# Designing an antibody against a Bacteroidota thioesterase domain

A tyrosine ends the target sequence, offering an aromatic ring and hydrogen-bonding groups beside a largely hydrophobic patch. The target is a thioesterase domain-containing protein from Bacteroidota, and the binder is an antibody Fv. All structures and binding effects here are computed, not measured.

Target: MEYTSNPGLEFFKTQVGKKLDNTPSAAGNWLGGTLLEIDLHHIKVAYKVRPEMCNPGRILHGGIASLMLDDVIGMGNFVAGSEYLMTSINLNVDFLSAAQIGDSLEVTAKLIRSGSNLNHWEAVIKKESGKFVAKASSNLIKTHVKLSELGY

Starting antibody: VH: QVQLVESGGGVVRPGRSLRLSCAASGFTFSYYNMNWVRQAPGKGLEWVAYINYRSSNIYYRDSVKGRFTISRDDSKNTLYLQMNSLRTEDTAVYYCARGRGPPPWYGAGVLSMGVWGLGTTVTVSS VL: DIVMTQSPLSLSVTPGEPASISCRSSQSVELLEGLNLLDWYLQKPGHSPQLLIYLAFDRDSGVPDRFSGSGSGTEYTLKISRVEAEDVGVYYCMQSLKGRHTFGQGTKLEIK

HC and LC mark the antibody's heavy and light chains, each numbered sequentially. Every variant is made from the incumbent, the best design so far.

## 1. HC Trp105 to Leu, LC Gly99 to Phe

HC Trp105 lies against target Phe11, Phe12, Gln15, Leu20, Thr23 and Pro24; LC Gly99 has no steady partner. How does this variant compare with the start?

Its predicted affinity falls short, and it cannot be placed reliably. Leucine may be too small to cover the patch, though either mutation could be responsible.

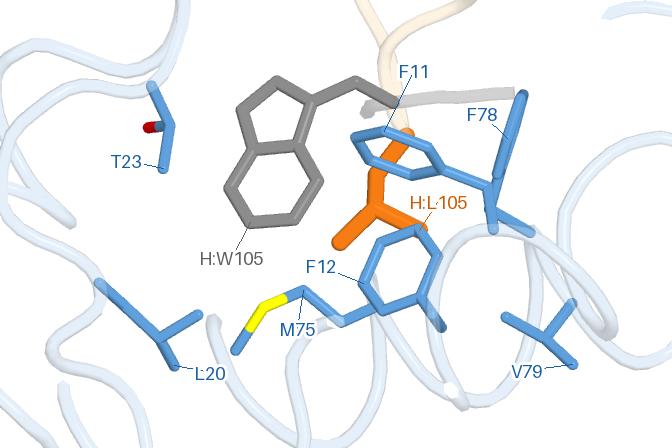
HC Trp105 to Leu, overlaid on the earlier pose near target Phe11, Phe12 and Leu20, with the old side chain gray, the new orange and the target blue. In every panel, a dashed line is a polar contact in that particular model; the text goes by what most predictions agree on, which may be fewer bonds.

## 2. HC Pro104 to Thr, HC Val110 to Pro

In CDR-H3, HC Pro104 meets target Pro7, Gly8 and Phe11, while HC Val110 meets target Gly151 and Tyr152. Should you prioritize this pair?

Yes, predicted binding rises, and it becomes the incumbent. Both positions keep their partners except Pro7. The HC Trp105 backbone gains a hydrogen bond to target Tyr152, and LC Leu37 reaches target Leu150. Relocating the rigid proline may seat the loop better.

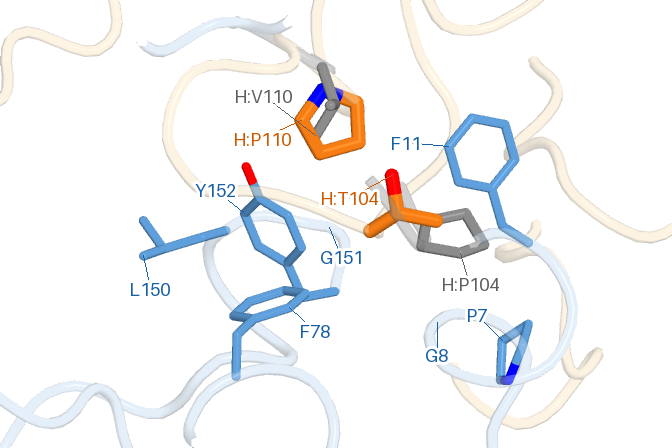
HC Pro104 to Thr and Val110 to Pro, near target Phe11 and Tyr152.

## 3. HC Arg54 to Asn, HC Tyr106 to Lys, LC Leu32 to Lys

HC Arg54 hydrogen-bonds to the target Ser5 backbone, HC Tyr106 touches target Phe78 and Leu85, and LC Leu32 touches target Val145. Does the variant stick better?

No, modelled binding is far worse, with no dependable pose. The charged lysines probably suit these hydrophobic surfaces poorly.

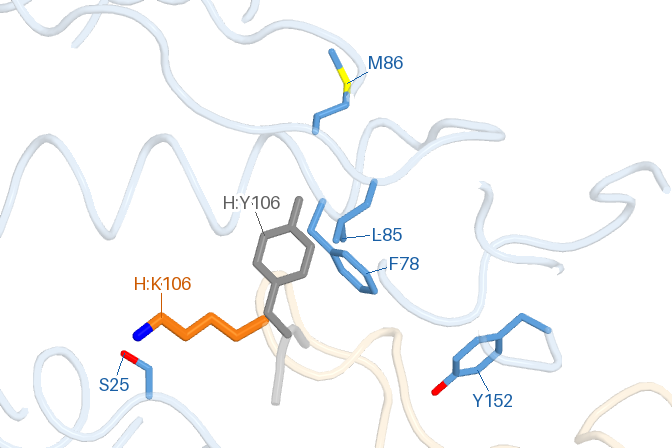
HC Tyr106 to Lys, near target Phe78 and Leu85.

## 4. HC Tyr31 to Asp, LC Ser96 to Phe, LC Leu97 to Val

HC Tyr31 grazes target Glu10 and Phe11, LC Ser96 grazes target Glu149, and LC Leu97 makes no lasting contact. Keep, cut or indifferent?

Keep: predicted binding improves, giving a new incumbent. None of the new residues holds the target steadily, but HC Tyr106 now reaches target Tyr152, so the benefit may be indirect.

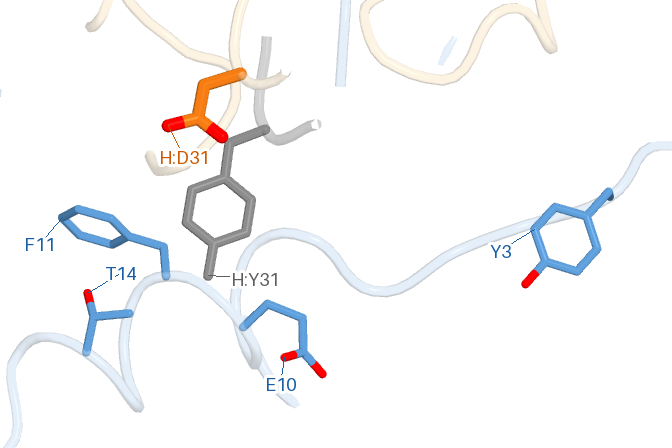
HC Tyr31 to Asp, near target Glu10 and Phe11.

## 5. HC Asn57 to Thr, HC Pro110 to Ala

HC Asn57 brushes target Ser148, and HC Pro110 rests on target Gly151 and Tyr152. Would you expect these mutations to destabilise the complex?

Yes, it is predicted to be less stable. Threonine still brushes Ser148, but alanine loses Tyr152, plausibly because it lacks the reach.

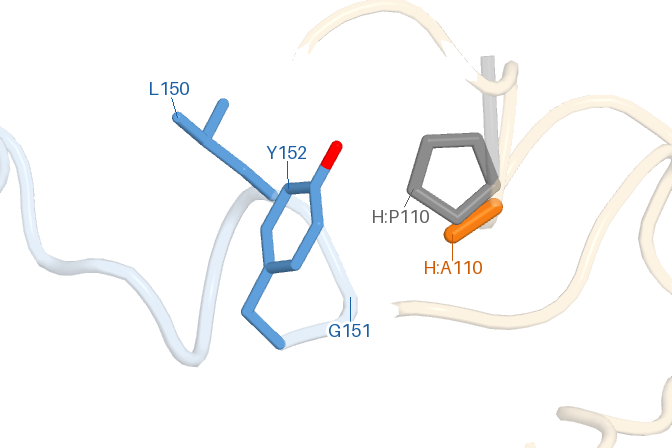
HC Pro110 to Ala, near target Gly151 and Tyr152.

## 6. HC Arg54 to Tyr, HC Tyr59 to Phe

These CDR-H2 residues skim target Ser5 and Glu149, respectively. How does the variant compare with the incumbent?

Its computed affinity falls far short. The new rings meet target Glu10 and Gly151, and the antibody shifts. New hydrogen bonds form, but HC Asn33 loses its bond to Gly151, while HC Pro103 and Thr104 leave target Tyr152 and Phe11. Those losses apparently outweigh the gains.

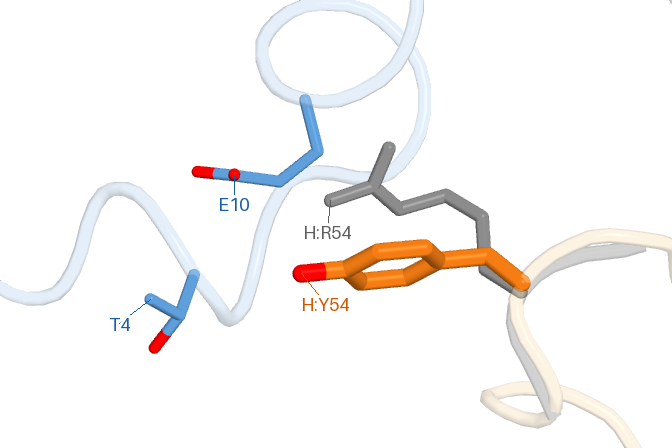
HC Arg54 to Tyr, near target Thr4 and Glu10, with the old binder overlaid on the new pose.

## 7. HC Thr104 to Ser, LC Gly99 to Ser

HC Thr104 touches target Phe11, and LC Gly99 just reaches target Glu149. Does this variant deserve priority?

Not particularly: predicted binding is about unchanged, so the incumbent stays. HC Ser104 keeps Phe11 and adds target Pro7, suggesting that threonine's methyl is dispensable. LC Ser99 remains marginal.

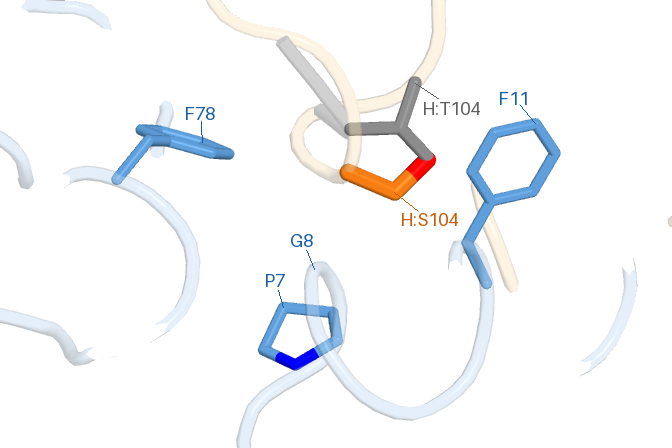
HC Thr104 to Ser, near target Pro7 and Phe11.

## 8. HC Tyr106 to Ala, HC Pro110 to Ser, HC Leu111 to Tyr

Together these CDR-H3 residues cover target Phe78, Leu85 and Leu150 through Tyr152. Do the replacements tighten binding?

No, it is predicted to be much weaker, and the pose is uncertain. Shrinking two side chains probably removes hydrophobic contact, while the new tyrosine may crowd the target's tail.

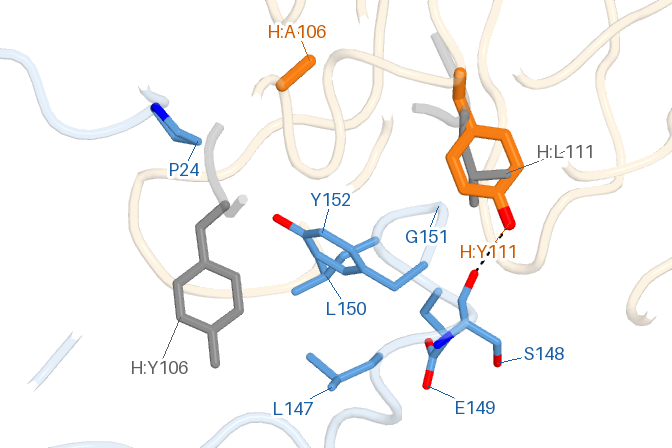
HC Leu111 to Tyr and Tyr106 to Ala, with target Leu150, Gly151 and Tyr152.

## 9. HC Asn57 to His, LC Leu31 to Phe

HC Asn57 lightly touches target Ser148, and LC Leu31 leans on target Val145. Is this one to keep, cut or shrug at?

Cut: computed binding worsens greatly. The rings settle against those same partners, HC Arg54 hydrogen-bonds to target Ser5, and HC Ala108 meets target Pro24. The contacts do not explain the drop.

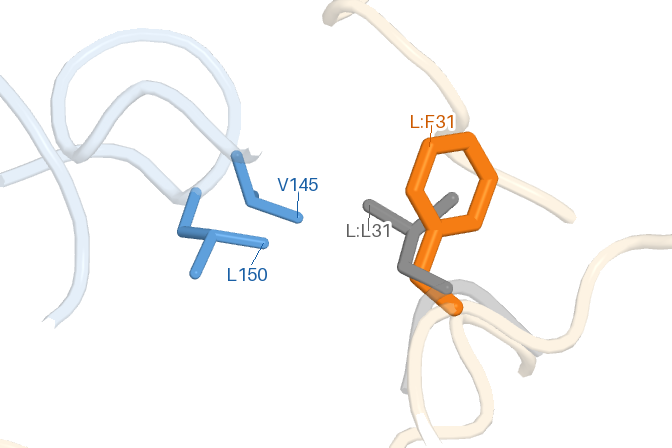
LC Leu31 to Phe, near target Val145 and Leu150.

## 10. HC Asn57 to Asp, HC Pro110 to Ala

HC Asn57 borders target Ser148, while HC Pro110 covers target Gly151 and Tyr152. Is the complex likely to lose stability?

Yes, modelled stability falls. Aspartate hardly engages Ser148, alanine again loses Tyr152, and HC Tyr106 leaves target Phe78. The repeat points to alanine, although it is never tested alone.

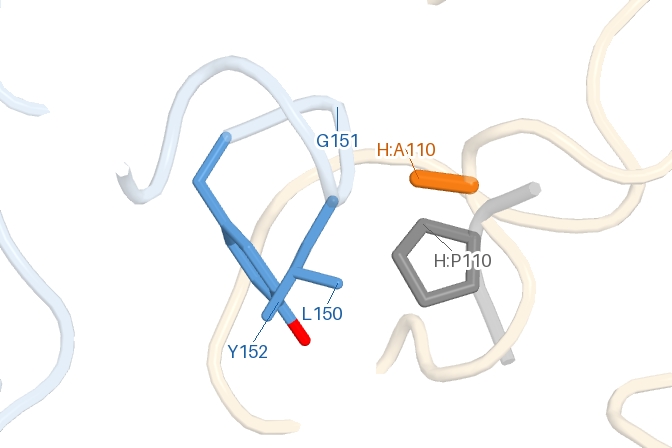
HC Pro110 to Ala, beside target Leu150, Gly151 and Tyr152.

## 11. HC Asn33 to Gln, HC Tyr106 to Asp

HC Asn33 hydrogen-bonds to the target Gly151 backbone; HC Tyr106 contacts target Phe78, Leu85 and Tyr152. How does the variant measure up?

Its predicted affinity is far below the incumbent's. The pose moves, glutamine loses the hydrogen bond, and aspartate merely grazes target Ser25. New hydrogen bonds elsewhere seem unable to replace that bond and the aromatic packing.

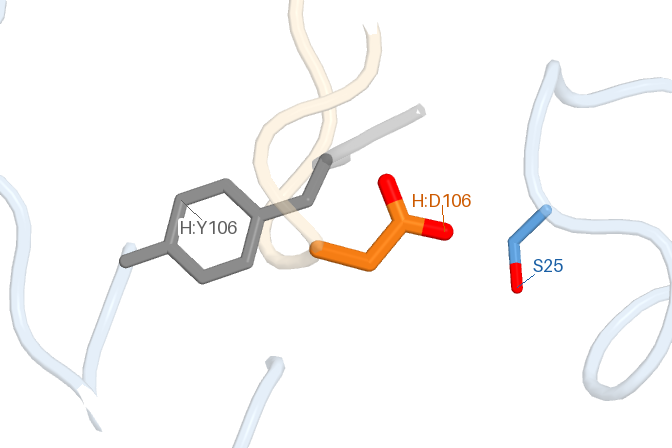
HC Tyr106 to Asp, near target Ser25, with the old binder overlaid on the new pose.

## 12. HC Tyr53 to Arg, HC Arg54 to Gly

HC Tyr53 sits against target Pro7, and HC Arg54 skims target Ser5. Should you make this variant first?

There is no particular reason to: expected binding is about level, and the incumbent stays. HC Arg53 keeps Pro7 and forms a salt bridge with target Glu10, while glycine has no stable contact. The cost of shedding water may offset the bridge.

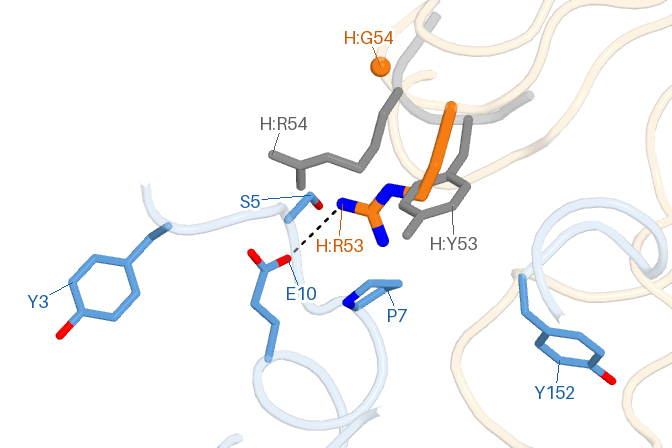
HC Tyr53 to Arg and Arg54 to Gly, near target Ser5, Pro7 and Glu10.

## 13. HC Pro103 to Ile, LC Phe96 to Ser

HC Pro103 touches target Tyr152; LC Phe96, reverting here to serine, has no steady partner. Does the antibody hold on better?

Yes, predicted binding improves, and this becomes the incumbent. Isoleucine spans target Pro7 and Tyr152, and HC Tyr53 regains Tyr152. Since the serine makes no lasting contact, the branched hydrophobic side chain is the likelier cause.

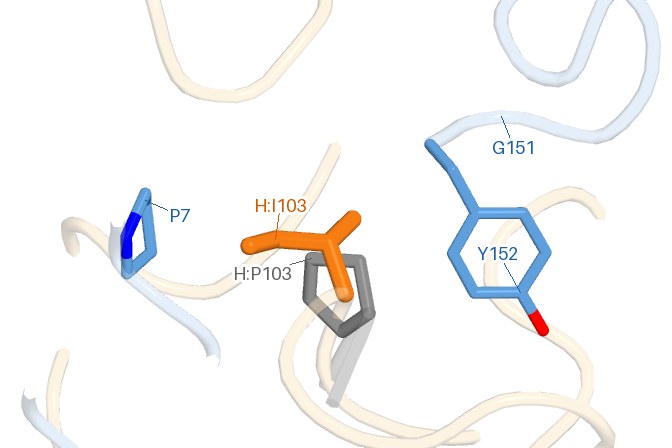
HC Pro103 to Ile, near target Pro7 and Tyr152.

## 14. HC Gly109 to Met, HC Leu111 to Ile

HC Gly109 grazes target Tyr152, and HC Leu111 covers target Leu150 and Gly151. What is your call: keep, cut or indifferent?

Cut: modelled binding worsens. Both positions retain their contacts, but HC Tyr53 and Tyr106 lose Tyr152, and LC Leu35 loses Leu150. Added bulk or altered branching may distort the loop.

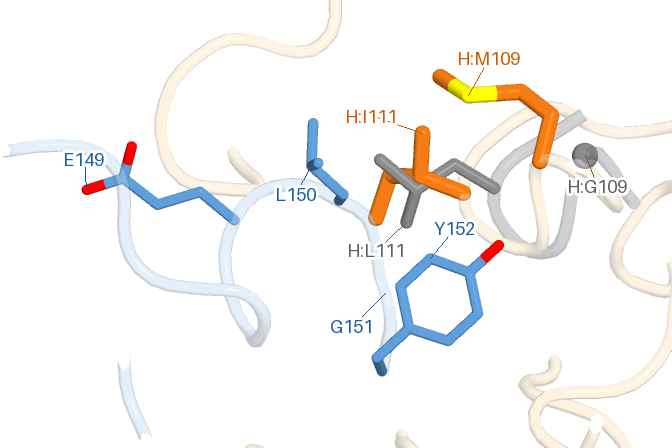
HC Leu111 to Ile and Gly109 to Met, near target Leu150 and Tyr152.

## What this target wants

Variant 13 is the best overall, with predicted binding far better than the start. It carries HC Tyr31 to Asp, Pro103 to Ile, Pro104 to Thr and Val110 to Pro, plus LC Leu97 to Val.

Final antibody: VH: QVQLVESGGGVVRPGRSLRLSCAASGFTFSDYNMNWVRQAPGKGLEWVAYINYRSSNIYYRDSVKGRFTISRDDSKNTLYLQMNSLRTEDTAVYYCARGRGPITWYGAGPLSMGVWGLGTTVTVSS VL: DIVMTQSPLSLSVTPGEPASISCRSSQSVELLEGLNLLDWYLQKPGHSPQLLIYLAFDRDSGVPDRFSGSGSGTEYTLKISRVEAEDVGVYYCMQSVKGRHTFGQGTKLEIK

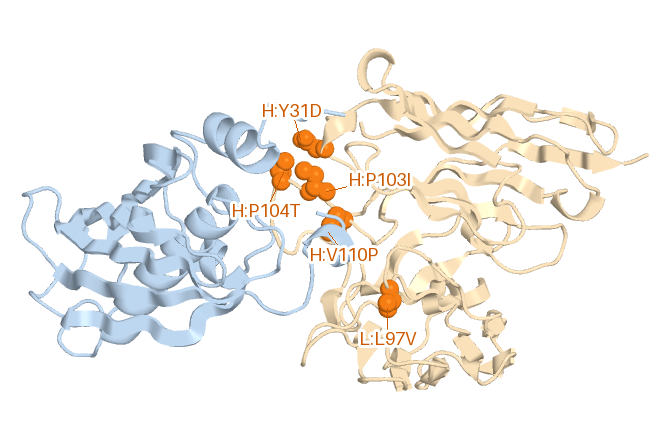
The final complex, with the target pale blue, the binder pale orange and side chains that differ from the start as orange spheres.

The predictions favor aromatics in CDR-H3: HC Trp105 on the patch around target Phe11, and HC Tyr106 against target Phe78 and Leu85. They also favor surrounding target Tyr152 with HC Tyr53, Ile103 and Pro110, plus backbone hydrogen bonds from HC Trp105 and Gly107. A small hydroxyl side chain suits HC position 104. The short amide of HC Asn33 bonds to target Gly151, while HC Leu111 and LC Leu31, Leu32, Leu35 and Leu37 cover the stretch around target Val145 and Leu150.

Because mutations come in groups, individual effects remain inferences. Still, the predictions argue against replacing those CDR-H3 aromatics with smaller or charged residues, shrinking HC Pro110, or adding rings at HC positions 54, 57 and 111 or LC position 31.